# Minibinder designs against a eutherian sulfotransferase

Target, a sulfotransferase from Eutheria (possibly one domain of it): MTFRNTPSWKVIYLIRNPRDILVSGYFFWIISKFVKRPESLEQYFEWFTQGHVAFGSWFDHTRGWMSLRGQENVLIVSYEELKQDTRSVVQKICRFLGKKLEPEELNSLLKHSSFQVMKENKMSNYTLLRGWLIEDKNGSLMRKGISGDWKNHFTVAQAEVFDRIFREKMAGLPPELFPWE
Starting design, a 63-residue minibinder: MQYVRIVGDPYDPPVALAFMLRVAERLARRGLSREEIVDEVRREYFEASRSGRTPSYVIPLPS

Computed backbone of the complex, before any changes:
């Protein structure tokens, strides 16, 4: 069927360790004015793993994107790869786009990625949203983006539960797709 | 002209916030009031959630 015949569009999907997303989400949603606030990290852990959050199950959502990974117009890269082996990720993007990018073009592309945009625009764009949609008196929204910070917040039991759910929900996918594992 | 859509993980707060910012800026340029903007940002975010439309950025590449 030809319903996805969109000319000239290429998609780069950025993923990262869902444990880090869960922790970041907890600290973000407790300052939100427009969604139900979790009472604790333990409660948000249950909401997240059961898919009782916006966009539903992270696992189902991500599996859907992984099913597209063979298409010539879709590239999936992880935040962890970008941080740990930037040169390799850059080369992969260049091959995917079919272009050699000058440093300025590459910087523009990376600057507009969602995580990079927030880090660079936190002062100006953030002020527009303060007081309208969120209450963030001490800037906790912009927590440090350190890969692996989830380990400072999960209990051992939570880590074991999450590992089991991840294995069950992501079964059949090559483990190389999730470099944080 | 070639376009690239950068799709962040919508469960990640920076991605959600960037989406909300773009909607708010667009509506402010159309002259909507603060209350109208807040209501519409909320509606668009949860409509994207229900429809499975992942928040994204579109970047034109130089030819």
């Amino acid at each position: 069927m030809t319903f996805r015949n969109t000319p000239s569009w290429k998609v780069i999907y950025l993923i990262r360790n869902p444990r880090d997303i869960l922790v970041s989400g907890y600290f973000f949603w407790i300052i939100s004015k427009f969604v139900k606030r979790p009472e604790s990290l333990e409660q948000y852990f249950e909401w997240f793993t059961q898919g009782h959050v916006a966009f539903g199950s992270w696992f189902d959502h991500t599996r859907g994107w992984m099913s597209l990974r063979g298409q010539e117009n879709v590239l999936i890269v992880s935040y962890e790869e970008l941080k740990q082996d930037t040169r390799s990720v850059v080369q992969k993007i260049c091959r995917f786009l079919g272009k050699k990018l000058e440093p300025e073009e590459l910087n523009s592309l990376l600057k507009h990625s969602s995580f990079q945009v927030m880090k660079e625009n936190k002062m100006s764009n953030y002020t527009l949203l303060r007081g309208w949609l969120i209450e963030d008196k001490n800037g906790s929204l912009m927590r440090k983006g350190i890969s692996g910070d989830w380990k400072n917040h999960f209990t051992v039991a939570q880590a074991e539960v999450f590992d089991r759910i991840f294995r069950e929900k992501m079964a059949g996918l090559p483990p190389e797709l999730f470099p944080w594992e | 002209m070639q376009y690239v859509r950068i799709v962040g993980d919508p469960y990640d707060p920076p991605v959600a916030l960037a989406f909300m910012l773009r909607v708010a800026e667009r509506l402010a340029r159309r002259g909507l009031s603060r209350e109208e903007i807040v209501d519409e940002v909320r509606r668009e975010y949860f409509e994207a959630s229900r429809s499975g439309r992942t928040p994204s950025y579109v970047i034109p590449l130089p030819s």

Both the structures and the effects described here are computed, not measured: each complex is predicted, then judged at its binding interface.

1. Given Y45F, the mutant is expected to equal the best design so far, here the starting design, in binding the target. The replacement is on the binder's helix 2, where Tyr45 packs against the target's Trp29, Ala54 and Phe55. Phe45 keeps all three neighbors and adds the target's Phe34. The ring stays and only the hydroxyl goes, which probably explains why so little changes. The best design so far keeps Tyr45.

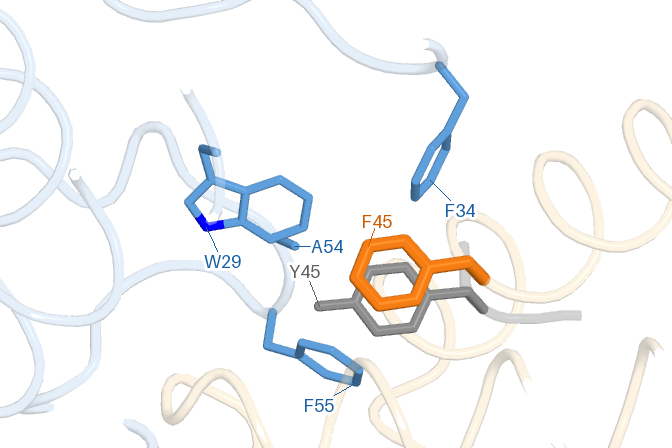
Close-up of Y45F, with the old side chain in gray, the new one in orange and the target's Trp29, Phe34, Ala54 and Phe55 in blue. Each close-up shows one of several predicted models, with close polar atoms joined by dashes; the discussion ignores those that don't recur across predictions.

2. The predicted change in binding for P13K is a decrease. Pro13 opens the binder's helix 1 and sits against the target's Ser24, Gly25 and Phe28. Lys13 has no reliably predicted position, so none of those contacts can be counted on. A likely reason is that a long, charged side chain is a poor substitute for a compact nonpolar one beside Phe28. Pro13 stays.

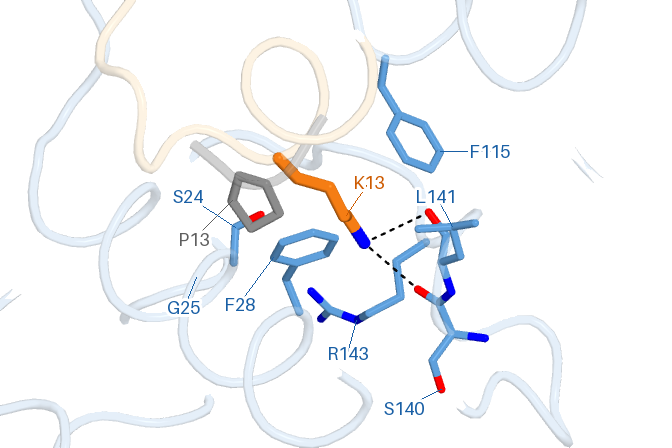
Close-up of P13K, with the target's Ser24, Gly25, Phe28, Phe115, Ser140, Leu141 and Arg143.

3. The mutant with Q2E, Y11F and T54P is placed level with the best design so far in predicted binding. Position 2 is on the edge strand, and positions 11 and 54 are in loops. Glu2 stays at the fringe of the interface, as Gln2 did. Phe11 keeps Tyr11's neighbors, from the target's Phe48 to His61, but loses the side-chain hydrogen bonds to the backbone of Phe55, Gly56, Ser57 and Trp58. Pro54 now packs on the target's His61. Gains and losses may offset each other, but the three replacements can't be separated. None is carried forward.

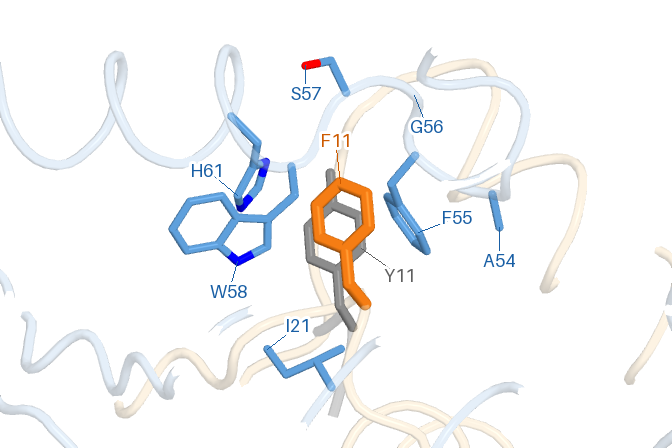
Close-up of Y11F, with the target's Ile21, Ala54, Phe55, Gly56, Ser57, Trp58 and His61.

4. Given Y57R, the mutant is expected to surpass the best design so far in binding the target. Position 57 is on the binder's second strand, where Tyr57 packs on the target's His112. Arg57 still packs there, and its side chain adds a hydrogen bond to the backbone of His112. That extra polar contact is the likeliest source of the gain. Arg57 is carried forward.

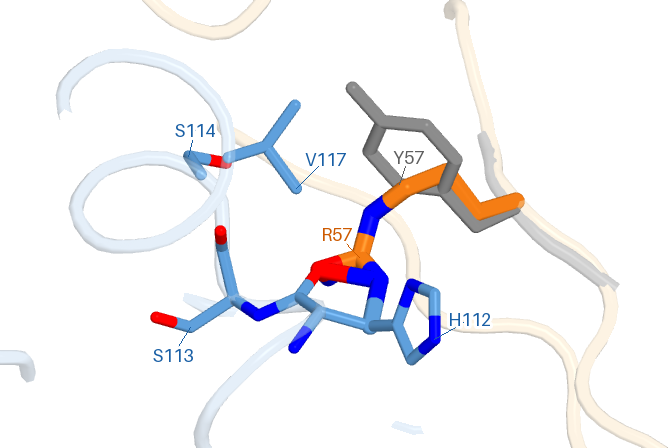
Close-up of Y57R, with the target's His112, Ser113, Ser114 and Val117.

5. For P13G with R42H, the predicted change in binding is roughly none. At the start of helix 1, Gly13 gives up Pro13's packing on the target's Ser24, Gly25 and Phe28, but its backbone hydrogen-bonds to Ser24. On helix 2, His42 does what Arg42 did: it packs on the target's Phe34 and hydrogen-bonds to that residue's backbone. Both residues are polar and can form that bond, which may be why the swap costs little. The best design so far keeps Pro13 and Arg42.

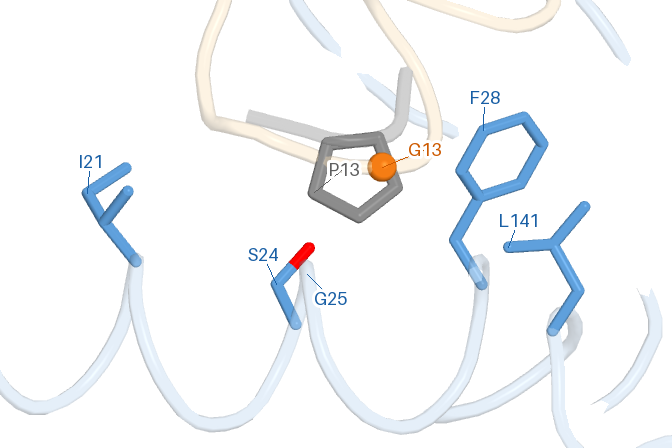
Close-up of P13G, with the target's Ile21, Ser24, Gly25, Phe28 and Leu141.

6. The mutant with R5V and P10N is placed below the best design so far in predicted binding. Arg5, on strand 1, packs on the target's Trp9 and Val11; Val5 reaches only Trp9, though the strand's backbone pairing with Lys10 and Ile12 survives. In the next loop, Asn10 keeps Phe55 but loses His61. The neighboring Asp9 also loses its hydrogen bond to the target's Trp58. Shorter reach at position 5 may contribute, but the two replacements came together and the blame can't be divided. Neither is kept.

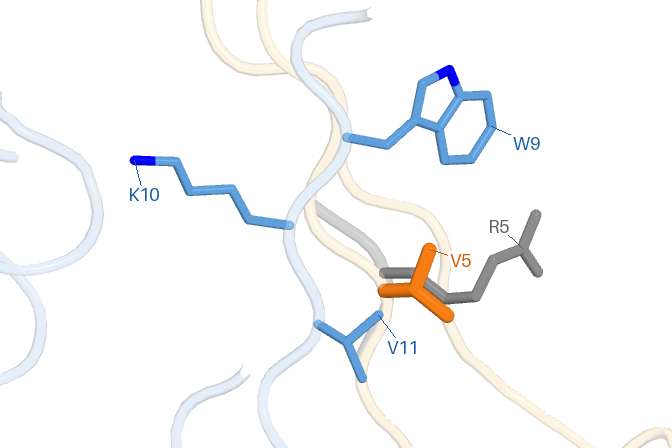
Close-up of R5V, with the target's Trp9, Lys10 and Val11.

7. Given I6Y, V41I and R42L, the mutant is expected to fall short of the best design so far in binding the target. Ile6, in the middle of strand 1, packs on the target's Ile12, Leu14 and Leu109; the bulkier Tyr6 trades Leu109 for Ser113. On helix 2, Ile41 still packs on Leu133, while Leu42 gains Leu133 but loses Arg42's hydrogen bond to the backbone of Phe34. Losing a polar contact and a nonpolar one could both weigh here, and no single replacement can be blamed. All three are dropped.

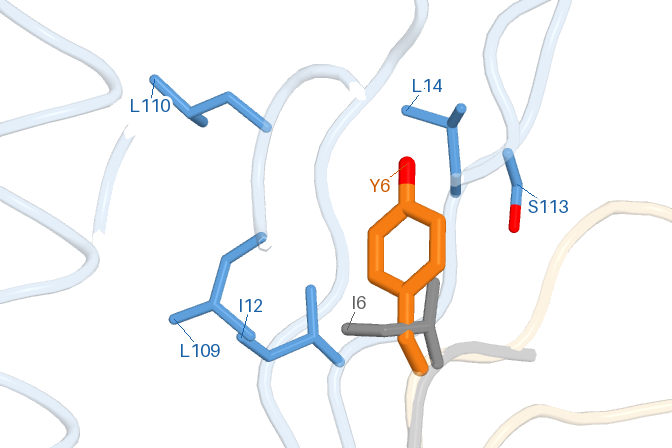
Close-up of I6Y, with the target's Ile12, Leu14, Leu109, Leu110 and Ser113.

8. For I6V, G8F and V41Y, the predicted change in binding is a large decrease. Ile6 and Val41 both pack on nonpolar target residues, Ile6 on Ile12, Leu14 and Leu109 and Val41 on Leu133, while Gly8 only grazes Tyr13 and Leu14 from its loop. None of the three new side chains has a dependable predicted position. Large rings at two sites that held small residues may be hard to fit, though the mutant doesn't show which replacement does the damage. The best design so far is unchanged.

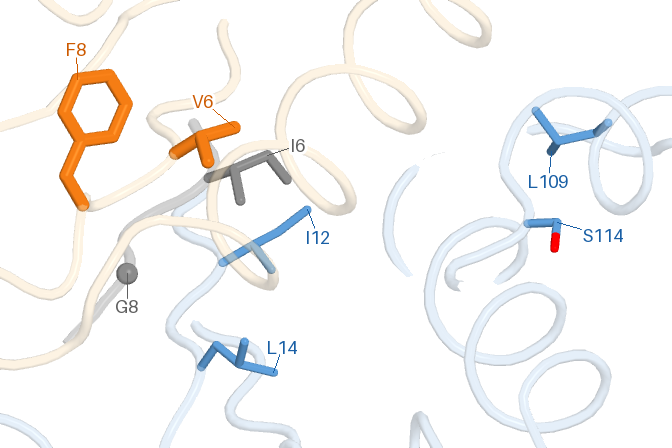
Close-up of I6V and G8F, with the target's Ile12, Leu14, Leu109 and Ser114.

9. The mutant with L21H and E25P is placed far below the best design so far in predicted binding. Both positions are on helix 1. Leu21 packs on the target's Asn121, Asn125 and Leu129, and His21 keeps only a marginal touch on Leu129. Glu25 packs on Asn125, whereas Pro25 has no lasting contact. A polar ring is probably a weaker partner for Leu129 than leucine is, but the share of each replacement is unknown. Leu21 and Glu25 remain.

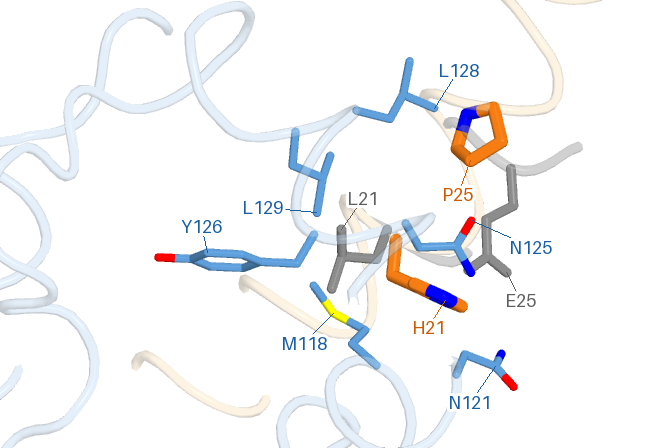
Close-up of L21H and E25P, with the target's Met118, Asn121, Asn125, Tyr126, Leu128 and Leu129.

10. Given Y11H and S63N, the mutant is expected to surpass the best design so far in binding the target. His11 makes fewer contacts than Tyr11: it keeps the target's Phe55, Trp58 and His61 and a side-chain hydrogen bond to the backbone of Gly56. At the chain's end, Ser63 only brushes Lys99, and Asn63 makes no steady contact. The contacts don't explain the gain. Both replacements are carried forward.

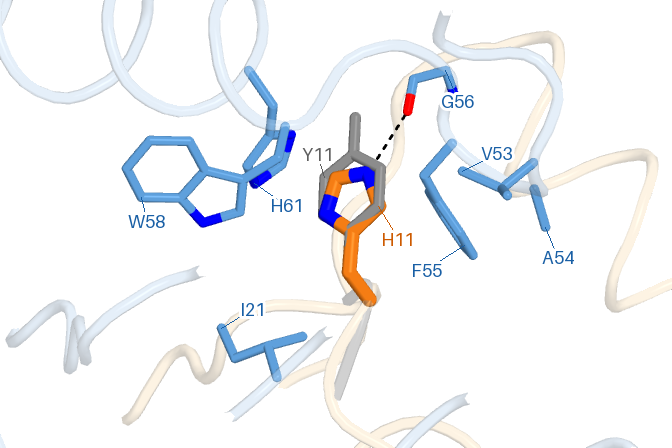
Close-up of Y11H, with the target's Ile21, Val53, Ala54, Phe55, Gly56, Trp58 and His61.

11. The predicted change in binding for T54S is close to none. Thr54, in the loop before strand 2, packs on the target's His61. Ser54 lacks the methyl group and only grazes His61 and Trp65. So small a loss of nonpolar surface probably matters little at this spot. Thr54 stays.

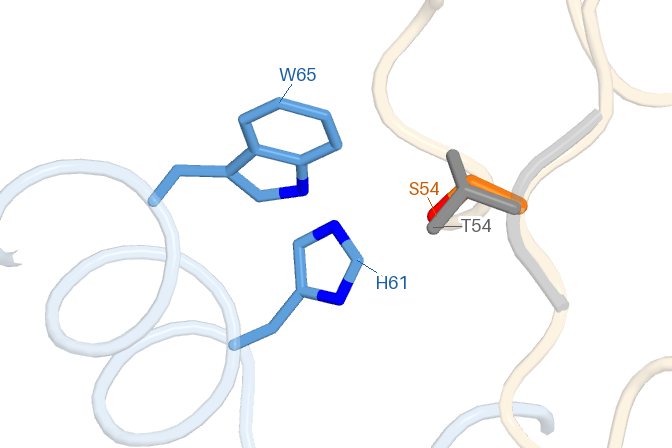
Close-up of T54S, with the target's His61 and Trp65.

12. The mutant with A16I, Y45F and G52R is placed above the best design so far in predicted binding. On helix 1, Ala16 has no steady contact, while Ile16 packs on the target's Phe28 and Trp29. On helix 2, Phe45 again keeps Trp29, Ala54 and Phe55 and adds Phe34. In the loop beyond, Gly52 touches nothing, but Arg52 packs on Phe55 and Gly56 and hydrogen-bonds to the backbone of Phe55. New nonpolar and polar contacts plausibly add up. Y45F alone made no clear difference in the starting design, but the shares of the other two aren't isolated. All three are carried forward.

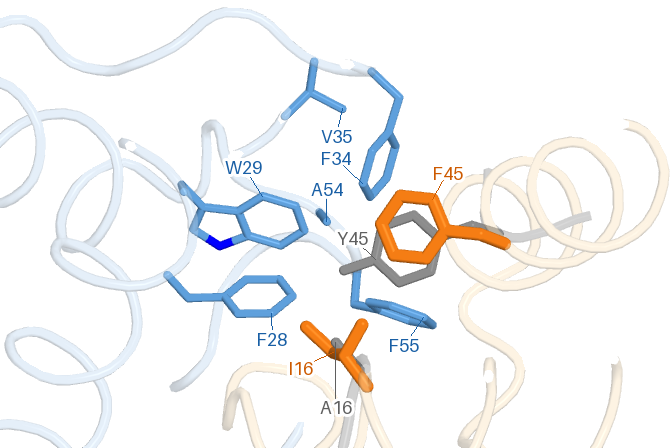
Close-up of Y45F and A16I, with the target's Phe28, Trp29, Phe34, Val35, Ala54 and Phe55.

13. Given R29A, the mutant is expected to equal the best design so far in binding the target. Arg29 is on helix 1 and makes no steady contact with the target, and neither does Ala29. With nothing to lose at the interface, an even result is unsurprising. Arg29 stays.

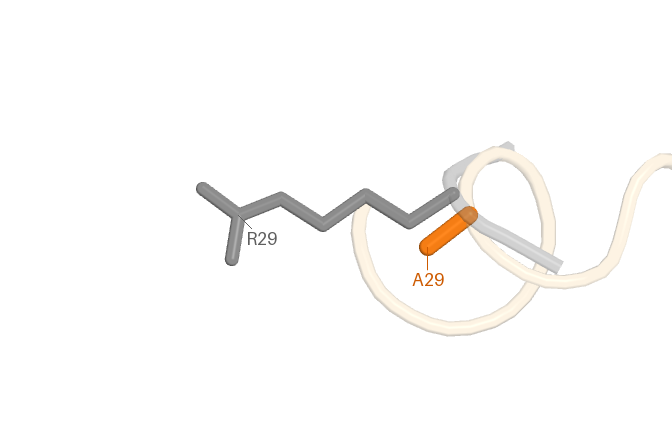
Close-up of R29A, where no target residue is close enough to be drawn.

14. For Q2L, the predicted change in binding is negligible. Gln2, on strand 1, makes a side-chain hydrogen bond to the backbone of the target's Leu97. Leu2 loses it and packs on Lys10, Leu97 and Lys99 instead. One polar contact is exchanged for nonpolar ones, and the two may roughly cancel. Gln2 is retained.

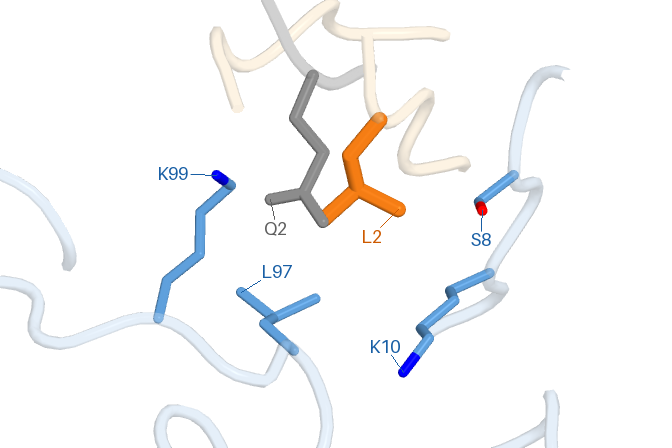
Close-up of Q2L, with the target's Ser8, Lys10, Leu97 and Lys99.

15. The mutant with R53I is placed level with the best design so far in predicted binding. Arg53 is in the loop before strand 2 and grazes the target's Phe55, as Ile53 does. A charged side chain and a nonpolar one probably count alike here because neither engages the target closely. Arg53 stays.

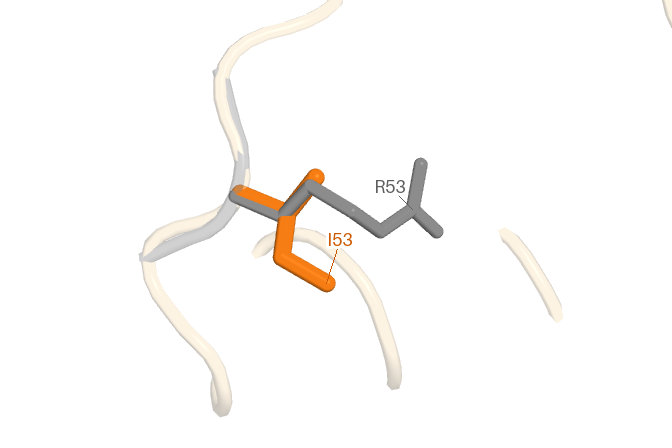
Close-up of R53I, where no target residue is close enough to be drawn.

16. Given T54S, now beside Ile16, Phe45 and Arg52, the mutant is expected to equal the best design so far in binding the target. As before, Thr54 packs on the target's His61, and Ser54 only grazes His61 and Trp65. The result matches the earlier one, which again suggests that the lost methyl group counts for little. Thr54 stays.

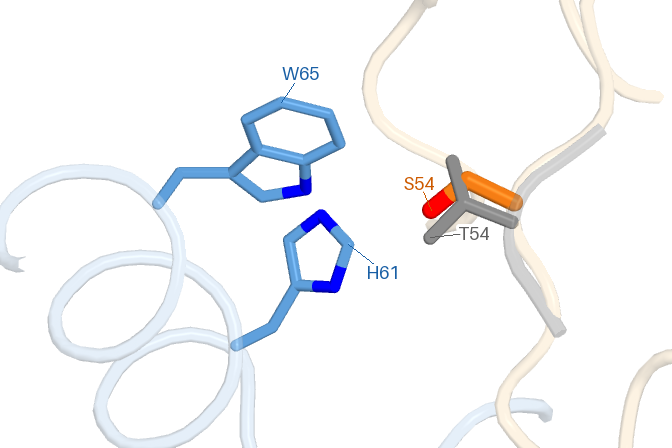
Close-up of T54S, with the target's His61 and Trp65.

The overall best is therefore the mutant from paragraph 12, which carries Y11H, A16I, Y45F, G52R, Y57R and S63N. It is predicted to bind far better than the starting design.

Final design: MQYVRIVGDPHDPPVILAFMLRVAERLARRGLSREEIVDEVRREFFEASRSRRTPSRVIPLPN

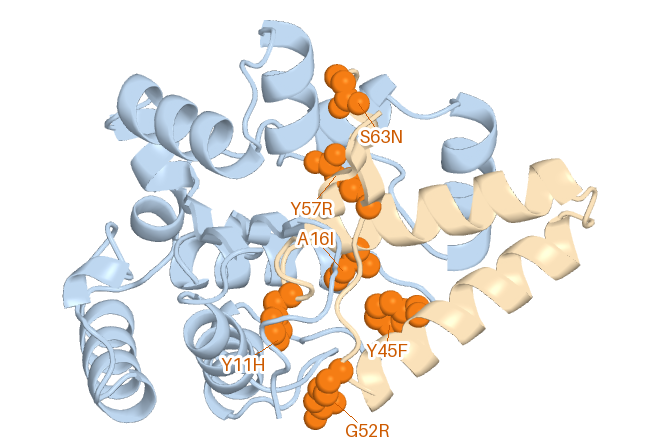
The whole final complex, with the target in pale blue, the binder in pale orange and the side chains that differ from the start as orange spheres.

## What this target wants from a binder

The predictions favor a binder strand that pairs through its backbone with the target's Lys10, Ile12 and Leu14. Position 6 on that strand seems to want isoleucine, facing Ile12, Leu14 and Leu109; tyrosine and valine there both appear only in weaker groups of replacements.

Around the target's Phe28, Trp29, Phe34 and Phe55, nonpolar side chains suit the helices. Position 45 accepts either tyrosine or phenylalanine, and isoleucine at 16 belongs to a favorable group. Position 13 needs something compact: proline works, glycine is tolerated alongside R42H, and lysine is predicted to hurt. Leucine at 21 looks worth keeping, although its loss was tested only together with E25P.

Side chains that hydrogen-bond to the target's backbone are also favored. Arginine at 57 is the clearest case, since it was tested alone. Arginine at 52 and histidine at 11 come from favorable groups, so their own shares are uncertain. Arginine or histidine at 42 can serve the backbone of Phe34.

Positions 2, 29, 53 and 54 tolerate the changes tried, so they offer little to gain from similar swaps. The main things to avoid are a charge at position 13 and, more tentatively, bulky rings at positions 8 and 41 or a polar ring at 21.